An arginine, flanked by lysines on the same strand, stands out in the binding site of the DUF4387 domain-containing protein from Dictyoglomus. Nearby lie an aspartate and a patch of hydrophobic side chains. The binder is a helical minibinder of 78 residues. All structures and outcomes described here are computed predictions, and none comes from an experiment.

Target sequence: MRHKLIDLAKVIRTKNSGPFILTIDIIFKDSYVYKRLKEIDYFSKVWWAQVYGINLDDVISVIYFDPVSAVKANIKRRVPSGSPGDTDVYGAQQHAPLLEVEIDV

Starting binder sequence: GPKVDKEEVLQEARDWLKKEGLEELFGTVEYLLEAIVDTRNEGDAKGYQGYTEILIDYLSKESQKALDFVKKLVKEMQ

Predicted structure:
């Protein structure tokens, strides 16, 4: 059955880790869901690149953190927050690409 | 409340965990406490509550001693 990622996650948070680095943090409510998604590498570098519309080389790292059912990604933003071409100058919607994500679990 | 000094909170937790022989918990506790302090200082109530609940749940399974310490630390932070 398809579920929205935002309904499966206890936390979705983004943070600027520098002018060109966005860190995305997703922590799952249910560890069984997390384990199944990790098992198939659902949040692969390719997946992050597709969701954010960026080159695969701009997905710096993806780390699964089992103790708390978390996945963390660091991605390179080629258009830094507040520069020409940035449609979200305040960074308030940096998790917006994740809002439309549905996962079949 | 006033902004909390993230490095002071993390250092207090490190020192306590080392003293109690619970160093294996450093990584998880530091990850979550850093996010708790950041979200508190940013005024992100949802994030703060979410990370706090996650840390409490994690420690309830790992160590009652560490849970009691963290509950006190979080209460003092509020």
């Amino acid at each position: 059955m398809r579920h929205k990622l935002i309904d499966l996650a206890k936390v979705i948070r983004t943070k600027n880790s520098g002018p060109f680095i966005l860190t995305i943090d997703i922590i799952f409510k249910d560890s069984y869901v997390y384990k199944r998604l990790k098992e198939i590498d659902y949040f692969s570098k390719v997946w992050w690149a597709q969701v954010y519309g960026i080159n695969l080389d701009d997905v710096i790292s993806v780390i699964y953190f089992d103790p708390v059912s978390a996945v963390k990604a660091n991605i390179k933003r080629r258009v830094p927050s507040g520069s020409p071409g940035d449609t979200d100058v305040y960074g308030a919607q940096q998790h917006a690409p994740l809002l439309e994500v549905e996962i079949d679990v | 409340g006033p902004k909390v000094d993230k490095e002071e909170v993390l250092q207090e937790a490190r020192d306590w965990l080392k003293k109690e022989g619970l160093e294996e918990l450093f990584g998880t506790v530091e990850y979550l406490l850093e996010a708790i302090v950041d979200t508190r200082n940013e005024g992100d109530a949802k994030g703060y509550q979410g990370y706090t609940e996650i840390l409490i749940d994690y420690l309830s399974k790992e160590s009652q001693k560490a849970l009691d310490f963290v509950k006190k630390l979080v209460k003092e932070m509020q």

The starting binder meets the target mainly through helices 2 and 3, which face that arginine, R13, and its surroundings. Each mutation is made in the binder, on the best design so far, and is judged against that design.

## Trial 1: F26→L

Is the F26→L variant worth synthesizing if the goal is tighter binding?

Prediction: Yes, it is likely to bind more tightly. Neither phenylalanine nor leucine at this helix 2 position keeps a steady contact with the target. The binder's nearby T28 gains packing against target V68, but the contacts offer no clear explanation. L26 is carried forward.

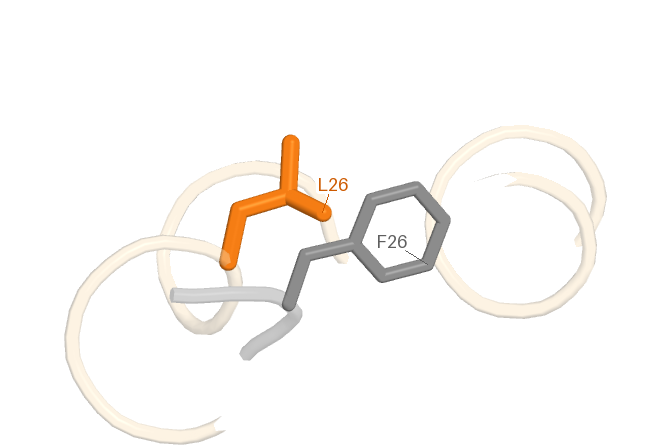
F26→L, with the old side chain gray and the new one orange; target residues, blue in these close-ups, are too distant to appear here. Only one of the repeated predictions is pictured each time, with dashes for its possible hydrogen bonds; only those that persist from model to model count as bonds in the text.

## Trial 2: Y51→S

Is Y51→S likely to hurt the interaction with the target?

Prediction: Yes, it likely hurts. On helix 3, Y51 lies against target V11, R13 and I27 and hydrogen-bonds to target D25. Serine only grazes V11, and the binder's E42 loses its salt bridge to R13. New contacts elsewhere, including a bridge from binder D38 to R13, apparently cannot make up for the missing ring. Y51 stays.

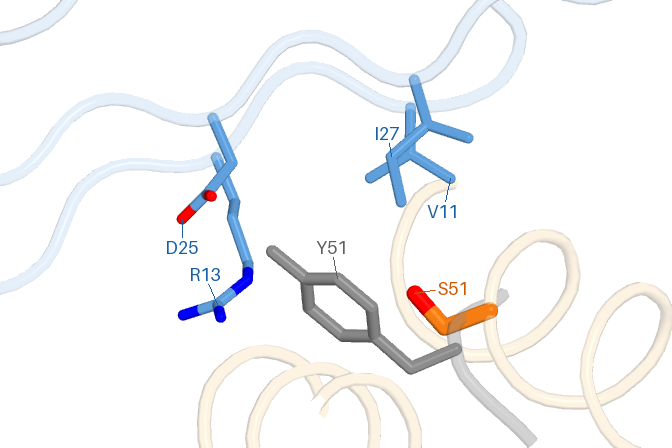
Y51→S beside target V11, R13, D25 and I27.

## Trial 3: Y31→L

Y31→L: good idea or bad idea for binding?

Prediction: Bad idea; predicted binding drops. From helix 2, Y31 hydrogen-bonds to target D25 and rests against D25, F65, V68, A70 and K72. Leucine keeps only F65 and K72, and the binder's Y51 also loses its hydrogen bond to D25. Hydrophobic character alone seems insufficient here, and Y31 is kept.

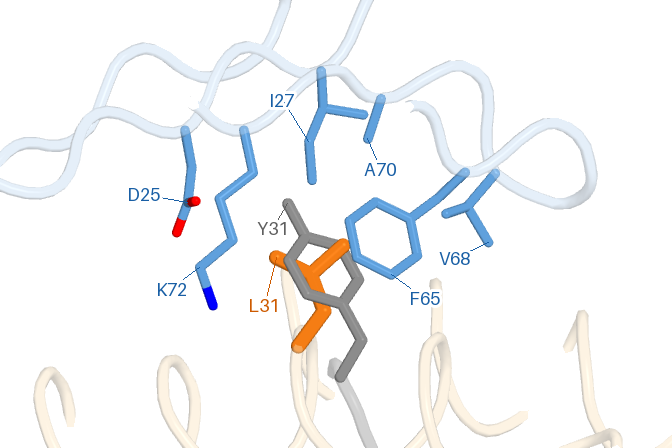
Y31→L among target D25, I27, F65, V68, A70 and K72.

## Trial 4: Y31→M

Is Y31→M worth making for tighter binding?

Prediction: No, it is expected to bind worse. Of the target residues that tyrosine touches, methionine reaches only F65. It is long and flexible but has neither a flat ring nor a hydroxyl for target D25, which probably explains the loss. The design keeps Y31.

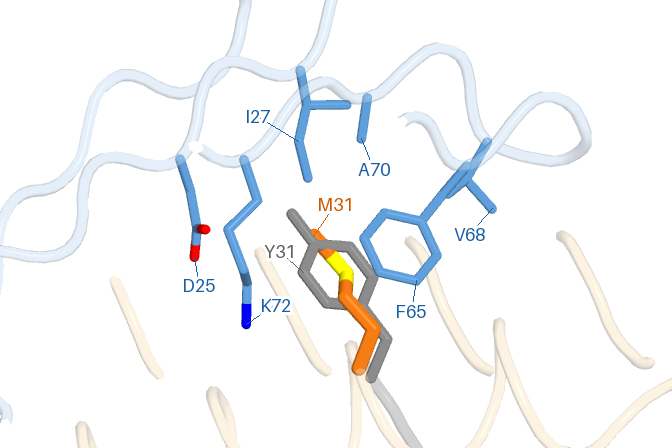
Y31→M with target D25, F65, K72 and their neighbors.

## Trial 5: E42→F

Would E42→F harm the interaction?

Prediction: Yes, it likely does severe harm. E42 on helix 2 forms a salt bridge with target R13. With phenylalanine, the binder has no reliable modelled placement, so there are no new contacts to read. A bulky hydrophobic ring may fit this polar spot poorly; the trial does not show that the lost charge is responsible. E42 remains.

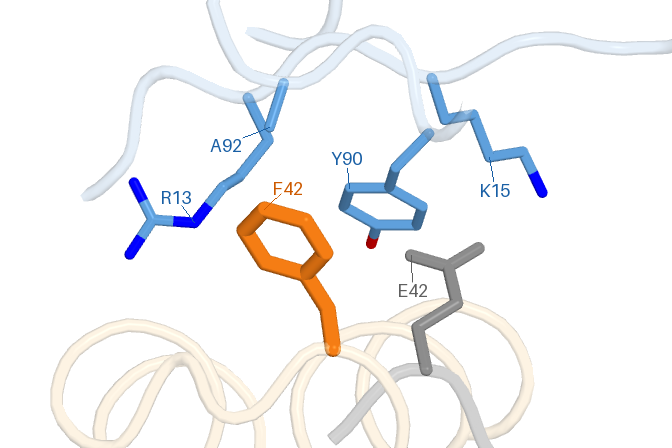
E42→F near target R13, K15, Y90 and A92.

## Trial 6: Y31→V

Is Y31→V a good or a bad idea for binding?

Prediction: Bad idea; computed binding falls sharply. Tyrosine spans the site from target D25 to the hydrophobic patch, whereas the valine variant cannot be placed with confidence. Valine is shorter than leucine or methionine and, being branched next to the backbone, less suited to a helix, which may be why it fares worse than either. Y31 stays.

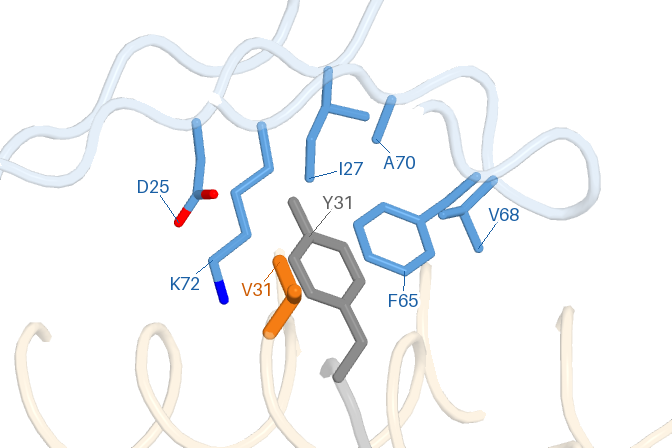
Y31→V facing target D25, I27, F65, V68, A70 and K72.

## Trial 7: I54→D

Does I54→D merit synthesis as a route to tighter binding?

Prediction: No, it is predicted to bind far worse. I54 on helix 3 nestles against target K10, I27 and V68. Aspartate makes a salt bridge with K10 but gives up the other two, and binder Y51 loses its hydrogen bond to target D25. The ion pair seems a poor trade for putting a charge beside hydrophobic residues. I54 is retained.

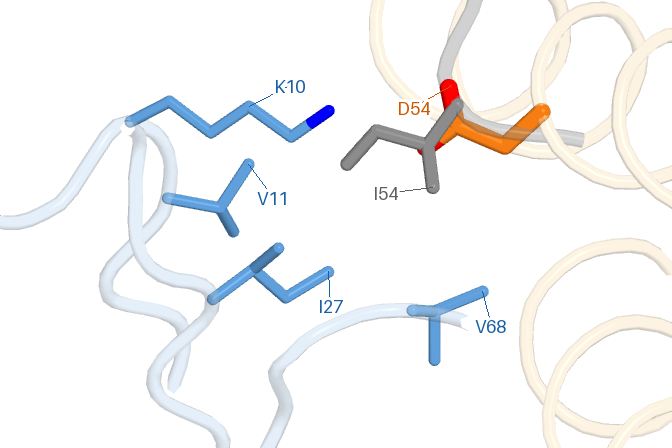
I54→D beside target K10, V11, I27 and V68.

## Trial 8: Y51→E

Is Y51→E likely to damage the interaction?

Prediction: Yes, the expected damage is large. Tyrosine covers target V11, R13 and I27, while glutamate leaves the binder's position uncertain. Although R13 is close, an acid here would plausibly repel target D25, the tyrosine's hydrogen-bond partner, and cover the hydrophobic surface poorly. Y51 is kept.

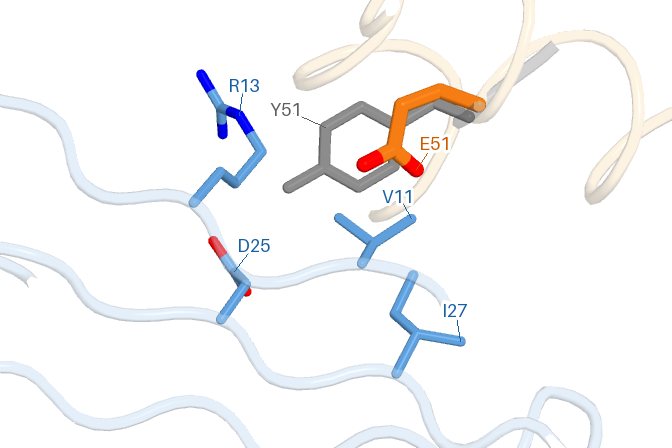
Y51→E with target V11, R13, D25 and I27.

## Trial 9: D38→W

D38→W: good or bad for binding?

Prediction: Bad; modelled binding drops steeply. D38 on helix 2 touches target K15 and forms a salt bridge with it. No dependable arrangement of the complex emerges with tryptophan. The likely trouble is that a large, neutral ring replaces an acid facing positive charges. The mutation is set aside.

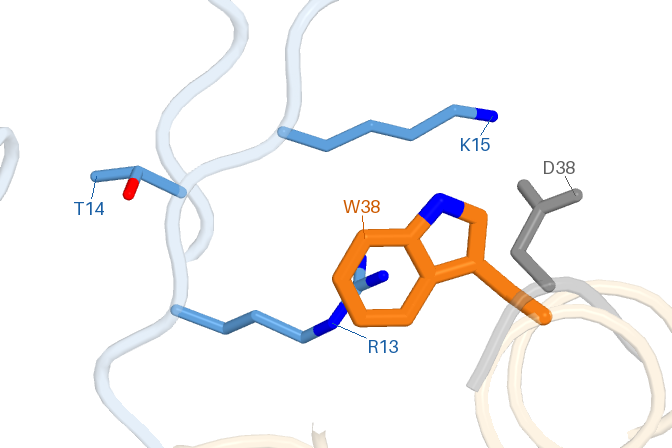
D38→W, overlaid on the earlier design's pose, with target R13, T14 and K15.

## Trial 10: E42→Q

Is E42→Q worth synthesizing to tighten binding?

Prediction: Probably not; predicted binding looks about the same. Glutamine gives up the salt bridge to target R13 and leans on target Y90 instead. The charge thus appears dispensable when a polar side chain of similar size takes its place, suggesting that phenylalanine's problem is its bulk or hydrophobicity. E42 stays.

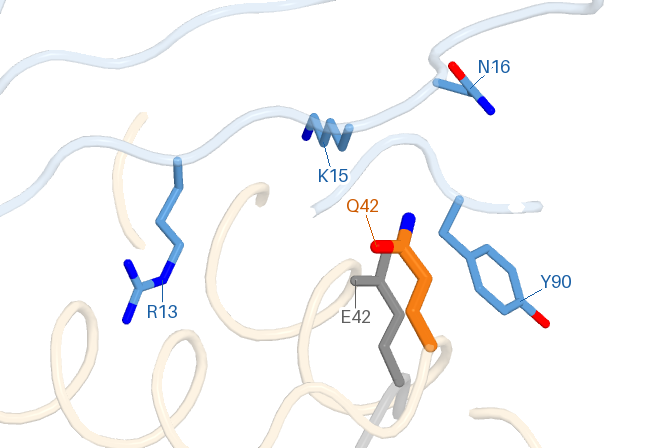
E42→Q near target R13, K15, N16 and Y90.

## Trial 11: Y51→N

Would Y51→N hurt the interaction with the target?

Prediction: Yes, it likely hurts a great deal. The variant yields no trustworthy model of the complex. Asparagine can form hydrogen bonds, but is presumably too short to reproduce tyrosine's reach to target D25 or its packing on V11, R13 and I27. The contacts do not explain why it does worse than serine. Y51 remains.

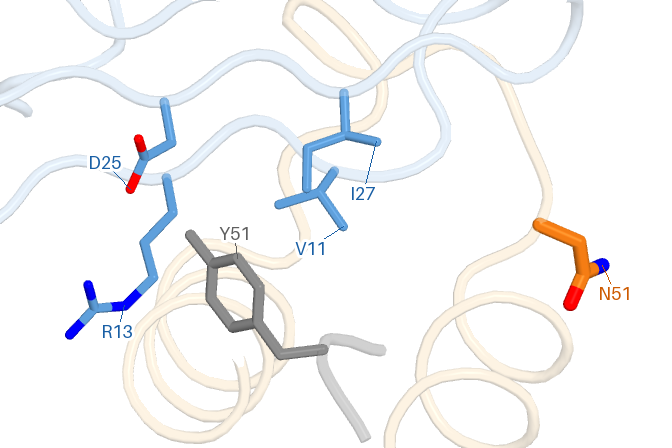
Y51→N, overlaid on the earlier design's pose, with target V11, R13, D25 and I27.

## Trial 12: D38→E

D38→E: good idea or bad idea for binding?

Prediction: Good idea; predicted affinity rises greatly. Aspartate pairs with target K15 alone, whereas glutamate, one methylene longer, forms salt bridges with both R13 and K15. That extra reach probably accounts for much of the gain.

Other contacts shift too. Binder T28 moves from target V68 to F65, binder Y31 picks up target I27, and binder E53 meets target K10. Binder Y58 leaves target P67, and binder K6 no longer sits near the like charge of K15. E38 joins L26 in the best design so far.

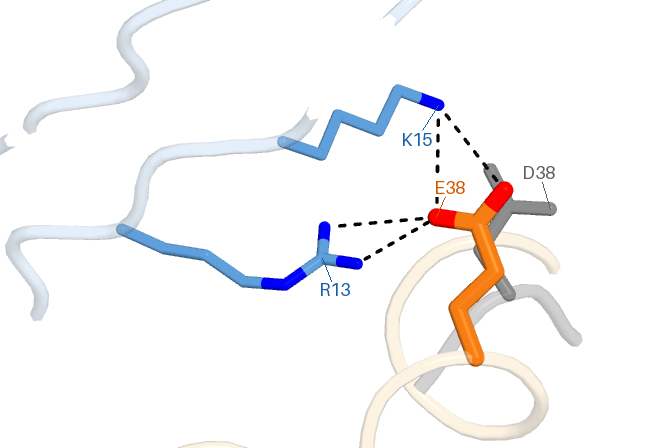
D38→E facing target R13 and K15.

## Trial 13: E38→K

Is the E38→K variant worth making for tighter binding?

Prediction: No, it is expected to bind much worse. Lysine touches target K15 and hydrogen-bonds to target S17, but both salt bridges disappear. A positive charge now faces R13 and K15, a mismatch that the new hydrogen bond seemingly cannot offset. E38 is kept.

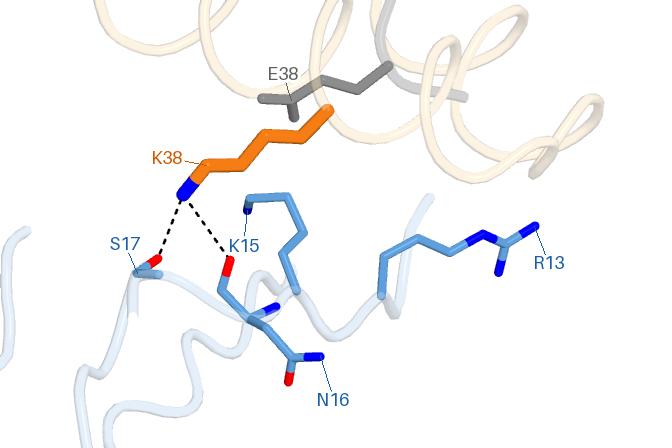
E38→K with target R13, K15, N16 and S17.

## Trial 14: V70→F

Is V70→F likely to hurt the interaction?

Prediction: Yes, it likely does. The binder's position 70 lies on helix 4, where neither side chain has a lasting contact with the target, so the interface does not explain the result. The larger ring might disturb the binder's own packing. V70 stays.

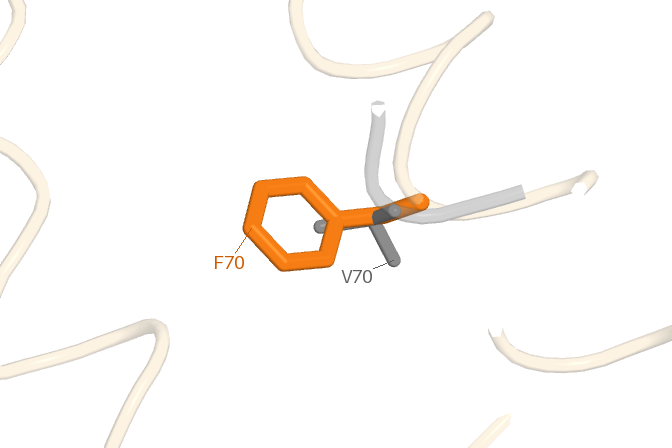
V70→F, with no target residue near enough to be drawn.

## Trial 15: G47→N

Is G47→N a good or a bad idea for binding?

Prediction: Good idea; computed affinity rises. Glycine at this helix 3 position makes no steady target contact. Asparagine hydrogen-bonds to the backbone of target I12 and rests against target R13. It appears to fill unused space with an amide suited to the strand's polar backbone. N47 is carried forward with L26 and E38.

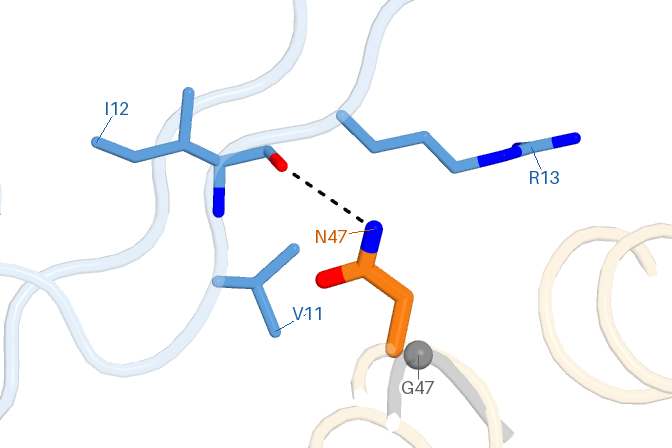
G47→N beside target V11, I12 and R13.

## Trial 16: E53→P

Would E53→P be worth synthesizing for tighter binding?

Prediction: No, its modelled binding is far weaker. E53 on helix 3 lies along target K10 and forms a salt bridge with it. Proline holds no contact, and binder Y31 loses touch with target I27 and K72. Lacking a backbone NH, proline may also distort the helix, so the lost bridge need not be the whole cause. E53 remains.

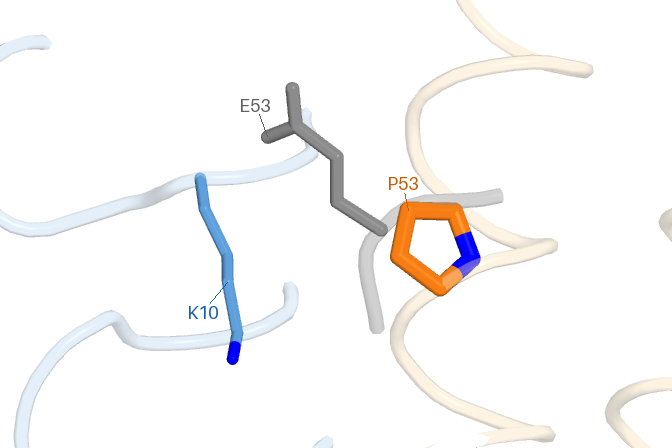
E53→P next to target K10.

## Trial 17: I54→V

Is I54→V likely to harm the interaction?

Prediction: No, the interaction probably stays about the same. Valine touches target K10, I27 and V68 just as isoleucine does, although binder E53 stops packing against K10. Unlike aspartate, a slightly smaller hydrophobic residue seems to serve this patch adequately. With no clear gain, I54 stays.

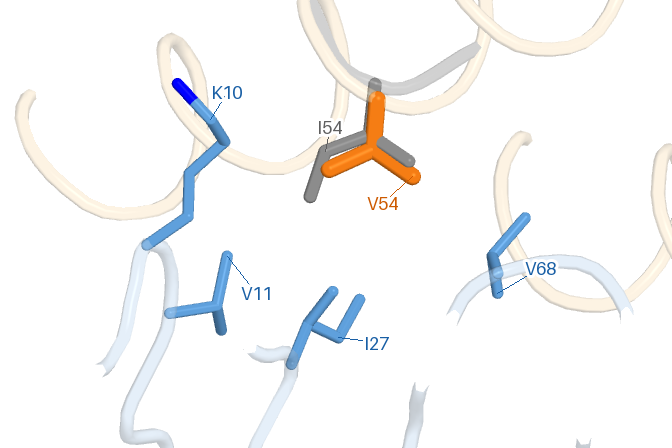
I54→V with target K10, V11, I27 and V68.

## Trial 18: E38→W

E38→W: good or bad for binding?

Prediction: Bad; predicted binding falls a long way. Tryptophan lies against target K15 but cannot form glutamate's salt bridges, and binder E42 loses its own bridge to target R13. As with D38→W, bulk appears to be no substitute for negative charge. E38 is retained.

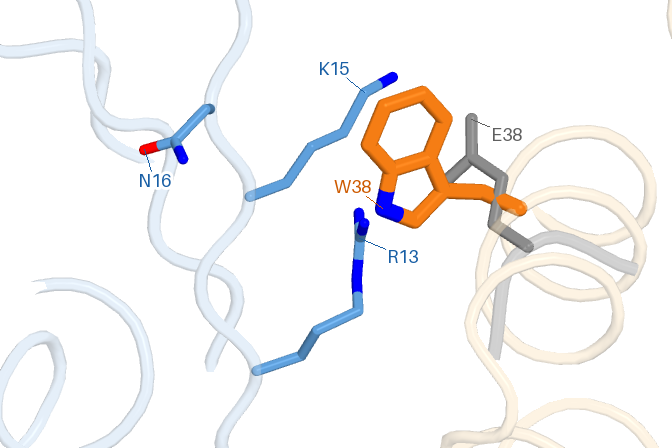
E38→W near target R13, K15 and N16.

## Trial 19: Y51→E

With E38 and N47 now in the binder, is Y51→E worth synthesizing?

Prediction: No, it is again expected to bind far worse. Tyrosine contacts target V11, R13, D25 and I27, while the glutamate variant has no convincing placement. The gains elsewhere apparently cannot compensate for removing the ring and putting an acid near D25. Y51 stays.

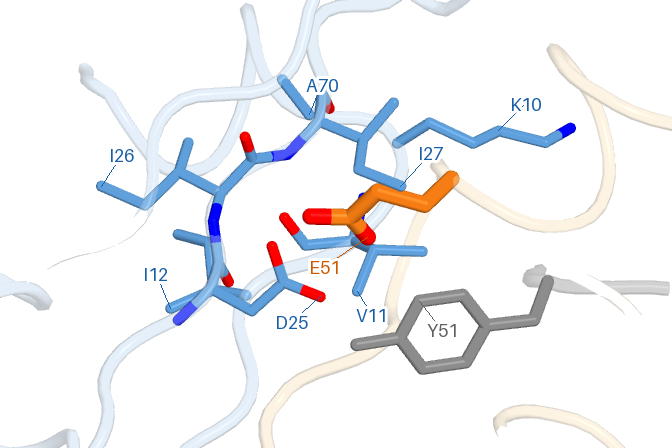
Y51→E, overlaid on the earlier design's pose, with target residues including K10, V11, D25 and I27.

## What the target wants

The best design overall is F26→L/D38→E/G47→N. It is predicted to bind far better than the start, and its interface is modelled with confidence.

Final binder sequence: GPKVDKEEVLQEARDWLKKEGLEELLGTVEYLLEAIVETRNEGDAKNYQGYTEILIDYLSKESQKALDFVKKLVKEMQ

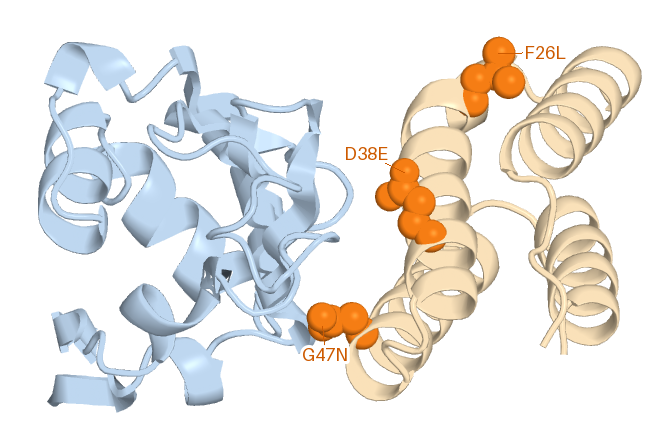
The final complex, with the target pale blue, the binder pale orange and the side chains that differ from the start as orange spheres.

The predictions favor tyrosines at binder positions 31 and 51. Both hydrogen-bond to target D25, with Y31 covering the patch around target F65, V68 and A70, and Y51 covering target V11, R13 and I27. Every replacement tried for either fares worse. Beside them, position 54 suits a hydrophobic side chain, with isoleucine and valine about equal.

Along the target's positively charged strand, the predictions favor a glutamate at binder position 38, long enough to reach both R13 and K15, and an asparagine at 47 to meet the backbone of target I12. Binder E53 complements target K10, though only proline is tested against it. Position 42 accepts glutamate or glutamine. Away from direct contact, leucine is preferred to phenylalanine at binder position 26, and valine to phenylalanine at 70.

The binder changes that the predictions disfavor are replacing either tyrosine, placing an acid at 51 or 54, putting lysine or tryptophan at 38 or phenylalanine at 42, and introducing proline into helix 3 at position 53.